A lone arginine stood out among the many hydrophobic residues of the binding site on V-type ATP synthase subunit F from Candidatus Scalindua sp.

Target sequence: MFKIAAVGEEDLIMGFRGIGAELINVDSSKELDDVLERLVSDTTISLIMITETIAKDCMEKITNFRDRSSAIILLIPAHTGSLNLSLKEIQFDVEKAAGIDLLK

The starting design was a three-helix minibinder of 83 residues: MTKEEYIEKAKKIQIAAHKISEDFAEYGADDENFKRLKDLFEEADELIKEIKDEETAKEIKSLLEEAMEFFIGEFANYLARNQ

Predicted complex (target, then binder):
Amino acid sequence: MFKIAAVGEEDLIMGFRGIGAELINVDSSKELDDVLERLVSDTTISLIMITETIAKDCMEKITNFRDRSSAIILLIPAHTGSLNLSLKEIQFDVEKAAGIDLLK
Amino acid sequence: MTKEEYIEKAKKIQIAAHKISEDFAEYGADDENFKRLKDLFEEADELIKEIKDEETAKEIKSLLEEAMEFFIGEFANYLARNQ
Repeated sequence: MFKIAAVGEEDLIMGFRGIGAELINVDSSKELDDVLERLVSDTTISLIMITETIAKDCMEKITNFRDRSSAIILLIPAHTGSLNLSLKEIQFDVEKAAGIDLLK
Repeated sequence: MTKEEYIEKAKKIQIAAHKISEDFAEYGADDENFKRLKDLFEEADELIKEIKDEETAKEIKSLLEEAMEFFIGEFANYLARNQ
């Protein structure tokens, strides 16, 4: 089963209910740590979104979680009105990041 | 399937994420755009789980996470402003 969890401040995660995400309201990094350990043990959860504002104080634990889990973990940026997101996308390229010259 | 073929599929997911992000910013969120986003996430999950070599799977997962994080902010910002 493909399940999605969205973790963080309610006003930042509420809209992801539209893709069927389980919303987990977290207001502190301590709460996030407890939530992450529960989510790691649940193999039915395939994608976890975490607000960057909550995640920033737990980055070492999030890195550890990425290493221990097959779930996709996305950090939701805490910036507003990012008109420059397309420019950041131009700088990141899967082929360049992988170090492979795929010209086909 | 080779590692290079998995990376090509990850690139296609990156391209699709960009298009969905543009449509969100221009036309807004509706049931169809939410479905496209959910389907993209499911496609990424299926790709990772298809890979038998554990180290290759971790590498592809990391690439997909970085690729999709470039776009997830636009979705979150739009949803916050319009909900």

All structures were modeled, and the effects on binding are estimates that no experiment has tested.

Q14I+F41W+E69Y+N77Y was predicted to impair binding severely relative to the starting design. The binder's Gln14 had hydrogen-bonded to target backbone, Phe41 had occupied a hydrophobic patch, and Glu69 had formed a salt bridge with target Arg66. Lost polar bonds and added bulk may both have hurt, but the variant could not be placed reliably on the target.

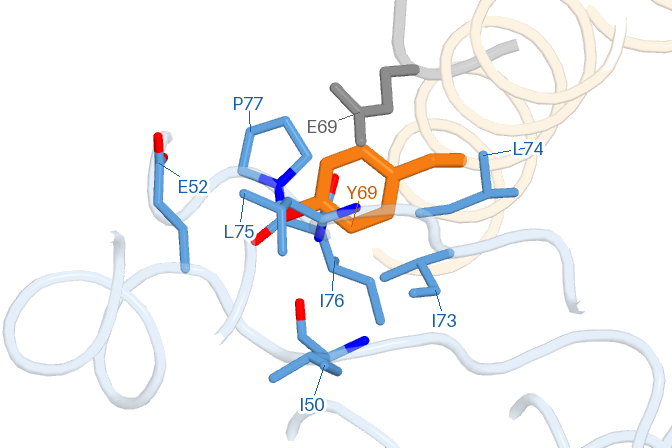
E69Y laid onto the earlier pose near target Leu74 and Leu75, with the old side chain gray, the new one orange and target residues blue. Only one of the repeated predictions is pictured each time, with dashes for its possible hydrogen bonds; the text goes by what most predictions agree on, which may be fewer bonds.

With A10Y+K38M+Q83L, predicted binding was greatly reduced. Met38 touched target Ile19 as lysine had, while Tyr10 reached target Ala97 and Leu83 grazed target Gly15. The binder shifted, perhaps to accommodate the tyrosine, and its Lys11 lost a salt bridge to target Asp93.

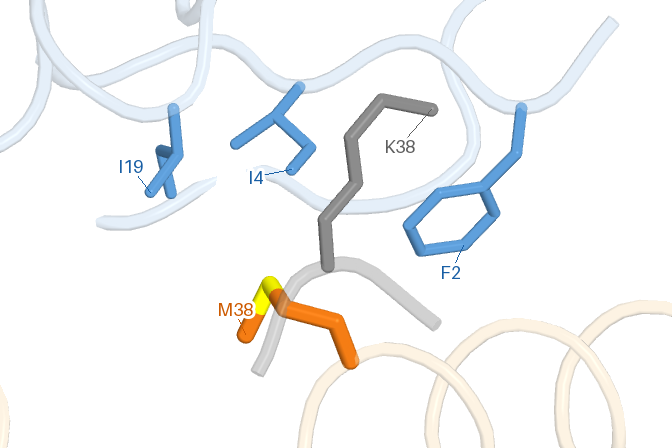
K38M beside target Phe2, Ile4 and Ile19.

I72L+N77A+Y78I improved predicted binding and became the running best. Leu72 kept isoleucine's contacts with target Phe16, Met49 and Ile76 and added Leu74. Neither Ala77 nor Ile78 made steady contact. Leucine and alanine both favor helices, so a steadier third helix could have contributed.

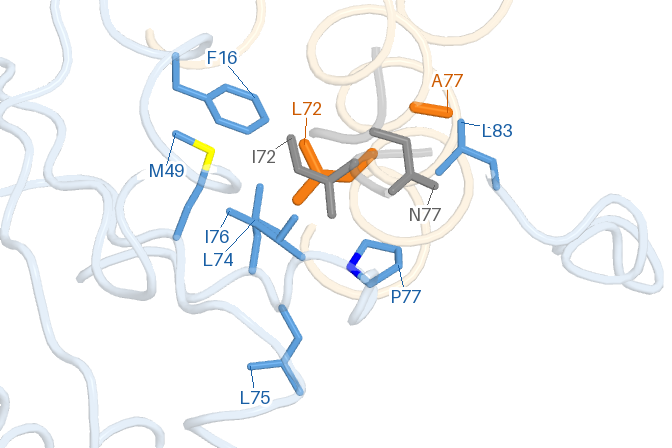
I72L and N77A with target Phe16, Met49, Leu74 and Ile76.

A10V+F34R+E69Q left predicted binding essentially unchanged and was not kept. Val10 pressed closer to target Val94, and Arg34 added a hydrogen bond to the backbone of target Gly18. Gln69 retained the backbone bond to target Leu75 but, being neutral, lost the salt bridge. Gains and losses may have canceled.

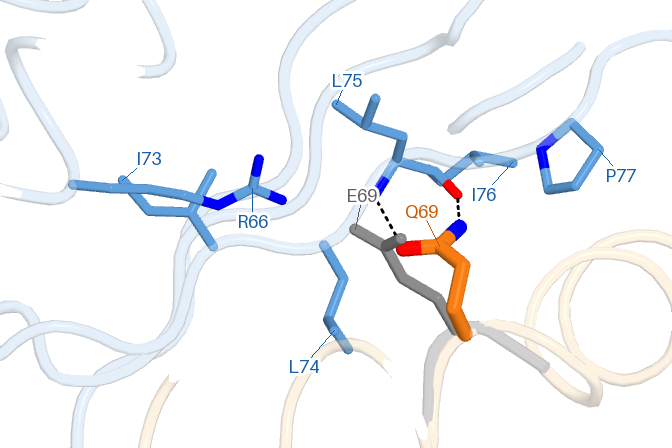
E69Q near target Arg66 and Leu75.

Predicted binding was reduced by D45E+L72I+A77E. Glu45 lost aspartate's hydrogen bond to target Ser46, as did the binder's Lys49 nearby. Ile72 touched the same residues as leucine, and Glu77 only brushed target Thr80 and Gly81. The lost bonds offered one possible explanation.

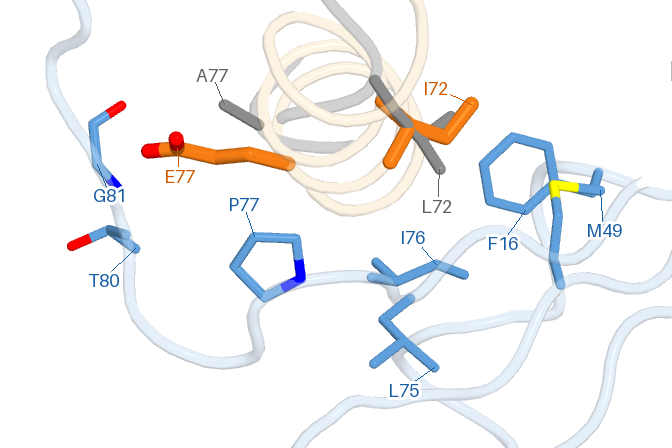
L72I and A77E with target Phe16, Met49, Thr80 and Gly81.

K3A+E42T+L72F was predicted to impair binding greatly. Ala3 moved against target Leu102, but the shorter Thr42 nearly lost target Phe2, and the binder's Lys11 again lost its salt bridge. Phe72 kept all of leucine's partners, so any crowding by the ring was not evident from the contacts.

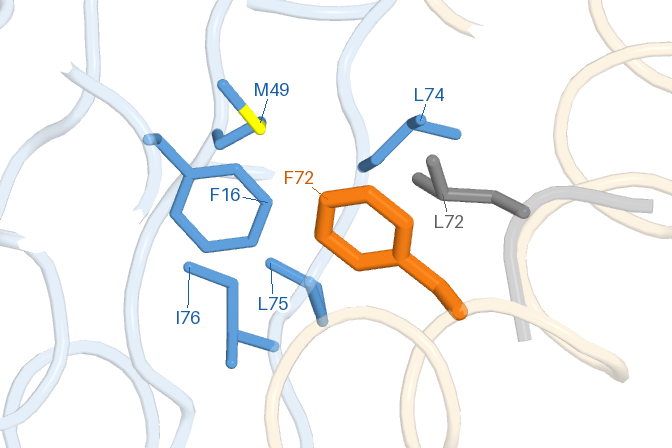
L72F among target Phe16, Met49, Leu74 and Ile76.

For F34L+E65W+L79R, predicted binding was sharply reduced. Glu65 had paired with target Arg66 and hydrogen-bonded to the backbone of target Ile73; tryptophan did neither. The binder adopted a different pose, with Leu34 near target Phe2 and Arg79 away from target Phe16, whose nonpolar ring had probably suited leucine better.

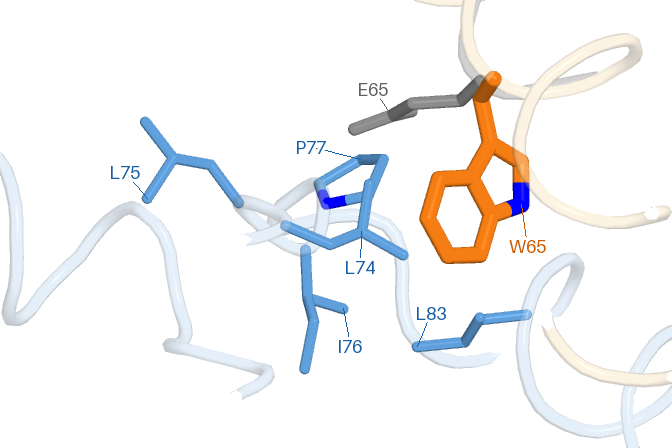
E65W near target Leu74, Pro77 and Leu83, with the old binder laid onto the new pose.

K61H+F71Y+Q83L also greatly reduced predicted binding. Lys61 had hydrogen-bonded to the backbone of target Arg66, Ser69 and Ala71, an arrangement that a shorter, usually neutral histidine would struggle to reproduce. Gln83 had bonded to the backbone of target Asp11, whereas the binder's Phe71 had lacked a steady partner. No dependable pose emerged, leaving the cause uncertain.

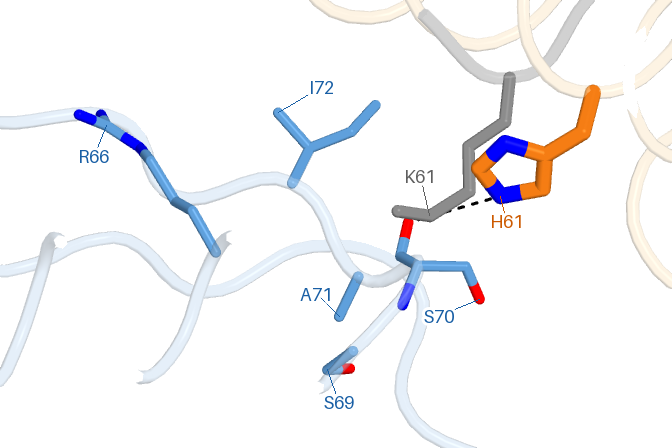
K61H beside target Arg66, Ser69 and Ala71.

K3S+L63R+E66D was predicted to impair binding. Leu63 had nestled against target Val94, Ala97 and Ala98, a nonpolar surface presumably ill suited to a charge, and Arg63 merely skimmed target Asp93. The shorter Asp66 lost target Phe92, and Ser3 made no steady contact.

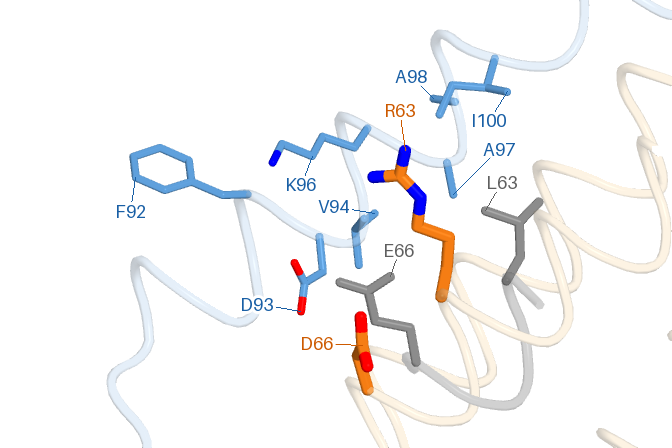
L63R and E66D facing target Phe92, Val94, Ala97 and Ala98.

Predicted binding fell steeply with F41Y+I48L+L63V. All the replaced residues had made hydrophobic contacts: Phe41 with target Phe2, Ile19, Leu47 and Leu74, Ile48 with target Ile72, and Leu63 around target Val94. Burying a hydroxyl or reshaping these contacts may have been costly, although the modeled placement was too uncertain to tell.

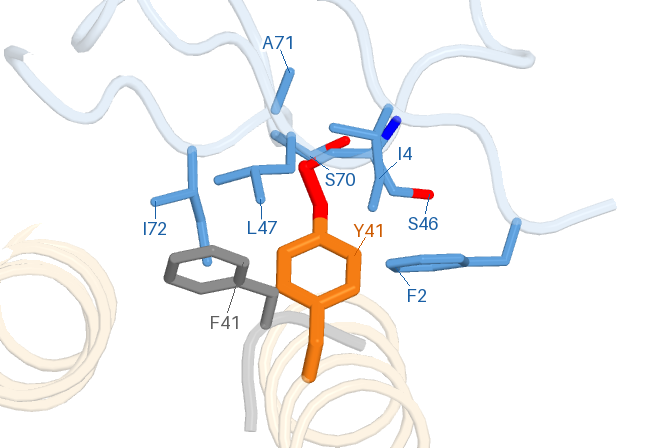
F41Y near target Phe2, Ile4 and Leu47.

F34R+D45I+F70P made little difference to predicted binding and was set aside. Arg34 kept phenylalanine's neighbors, and Ile45 added target Leu47. Pro70 gave up target Ile90 and Phe92, and proline tends to disrupt helices, so it may have offset a benefit elsewhere.

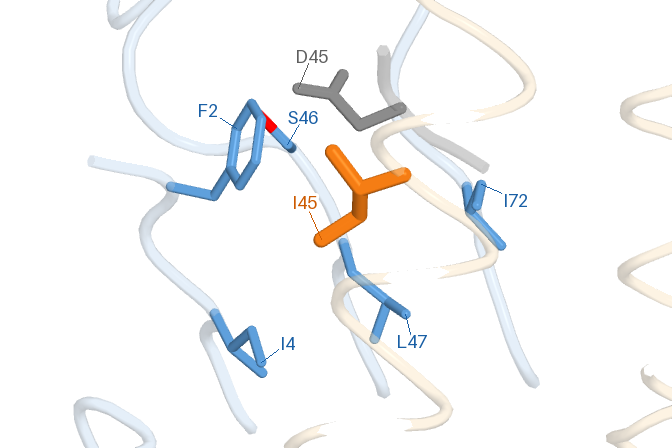
D45I beside target Phe2, Ser46 and Leu47.

F34R+D45I+A80N was predicted to improve binding and became the running best. Arg34 bonded to the backbone of target Gly18, and Ile45 traded a hydrogen bond to target Ser46 for nonpolar contact with Leu47. Where alanine had made no steady contact, Asn80 hydrogen-bonded to the backbone of target Asp11, Leu12 and Gly15. The advantage over the preceding variant could have come from gaining Asn80, retaining Phe70, or both.

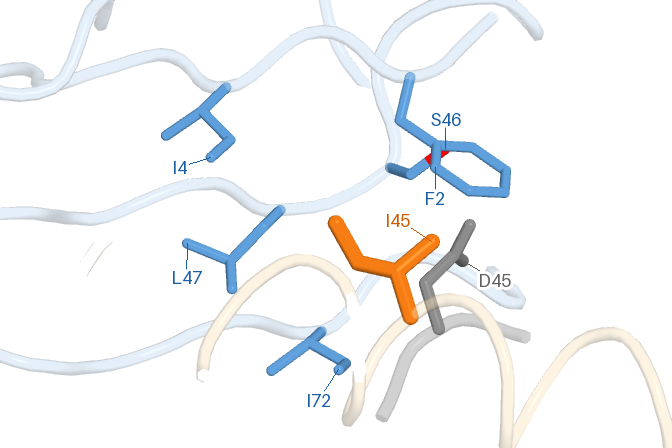
D45I with target Phe2, Ile4, Ser46 and Leu47.

With E22L+K49A+E66Q, predicted binding was about the same, and the running best stood. Gln66 still lay against target Phe92, suggesting that this contact needed length more than charge. Leu22 lost only a marginal contact, and Ala49 largely withdrew from target Phe2.

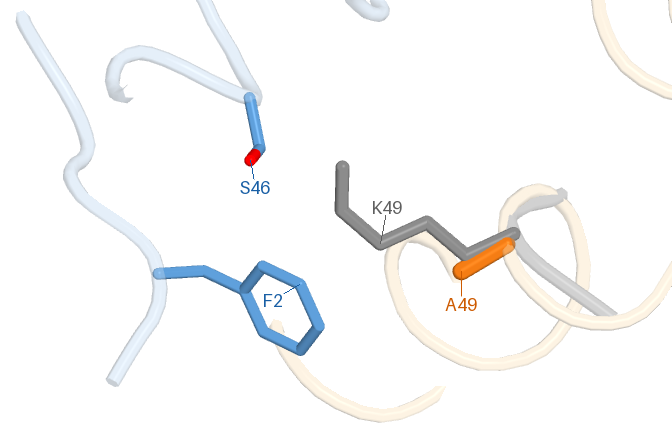
K49A near target Phe2 and Ser46.

Predicted binding was improved by A25K+K38R+K49N+M68L, which was carried forward. Lys38 had simply rested on target Ile19; Arg38, with more hydrogen-bond donors, also bonded to the backbone of target Phe2, Ile19 and Gly20 and touched Ile4. Lys25 reached target Leu83 despite the like charge of nearby target Lys88. Leu68 kept methionine's contact with target Leu74, and Asn49 hardly reached target Phe2. The arginine was a plausible contributor, but was not tested alone.

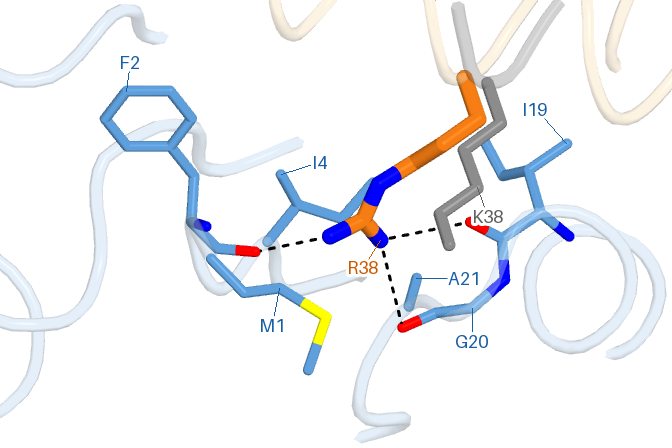
K38R among target Phe2, Ile4, Ile19 and Gly20.

I45M+E46N+E69L+L72Y was predicted to impair binding severely. Leucine could not replace Glu69's bonds to target Arg66 and Leu75, and Tyr72 brought a bulky, polar-tipped ring to a position that had faced hydrophobic residues. Either could have mattered, as could the substitutions beside target Phe2, but there was no trustworthy pose to inspect.

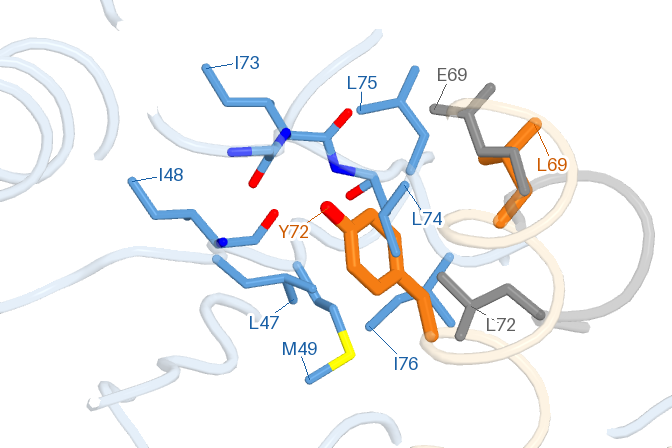
L72Y and E69L laid onto the earlier pose near target Met49, Leu74, Leu75 and Ile76.

I7M+E42Q+I48V+E74D left predicted binding roughly unchanged and was not adopted. Gln42 gained a hydrogen bond to the backbone of target Phe2 while the binder's Arg38 lost its own, possibly an even exchange. Val48 still touched target Ile72, whereas Met7 and Asp74 lost target Ile100 and Leu83, respectively.

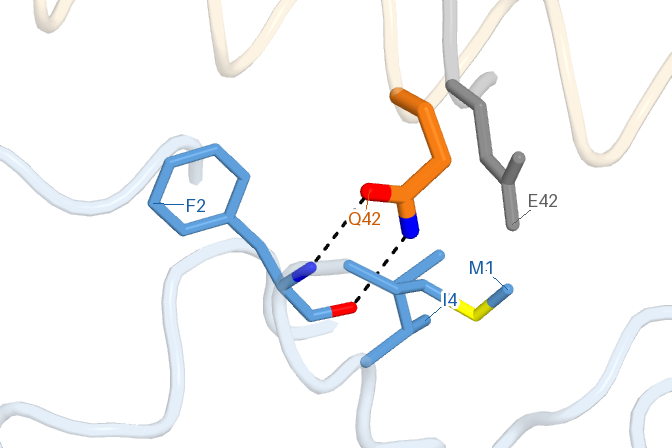
E42Q beside target Met1, Phe2 and Ile4.

The best design overall carried A25K+F34R+K38R+D45I+K49N+M68L+I72L+N77A+Y78I+A80N, and its predicted binding was greatly improved over the start, with a confidently modeled interface.

Final sequence: MTKEEYIEKAKKIQIAAHKISEDFKEYGADDENRKRLRDLFEEAIELINEIKDEETAKEIKSLLEEALEFFLGEFAAILNRNQ

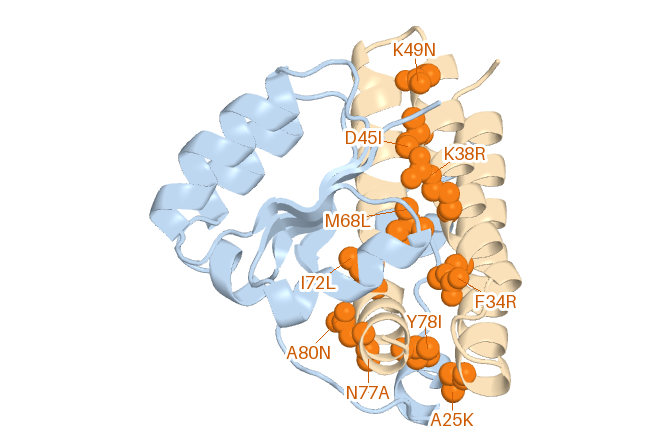
The final complex, with the target pale blue, the binder pale orange and side chains that differ from the start as orange spheres.

Although substitutions were only compared in groups, the predictions favored a hydrophobic center. Binder Phe41, Ile45, Ile48, Leu68, Leu72 and Leu79 covered the target surface around Phe2, Phe16, Ile19, Leu47, Ile72 and Leu74, while binder Leu63 met target Val94 and Ala98. Around this center they favored polar side chains able to reach target backbone: the binder's Gln14, Arg34, Arg38, Lys61 and Asn80, together with Glu65 and Glu69, which also paired with target Arg66. They tolerated glutamine at binder positions 42, 66 and 69. They disfavored variants that put larger aromatic rings at 41 or 72, a charge at 63 or 79, histidine at 61, or bulky hydrophobic residues in place of the glutamates at 65 and 69.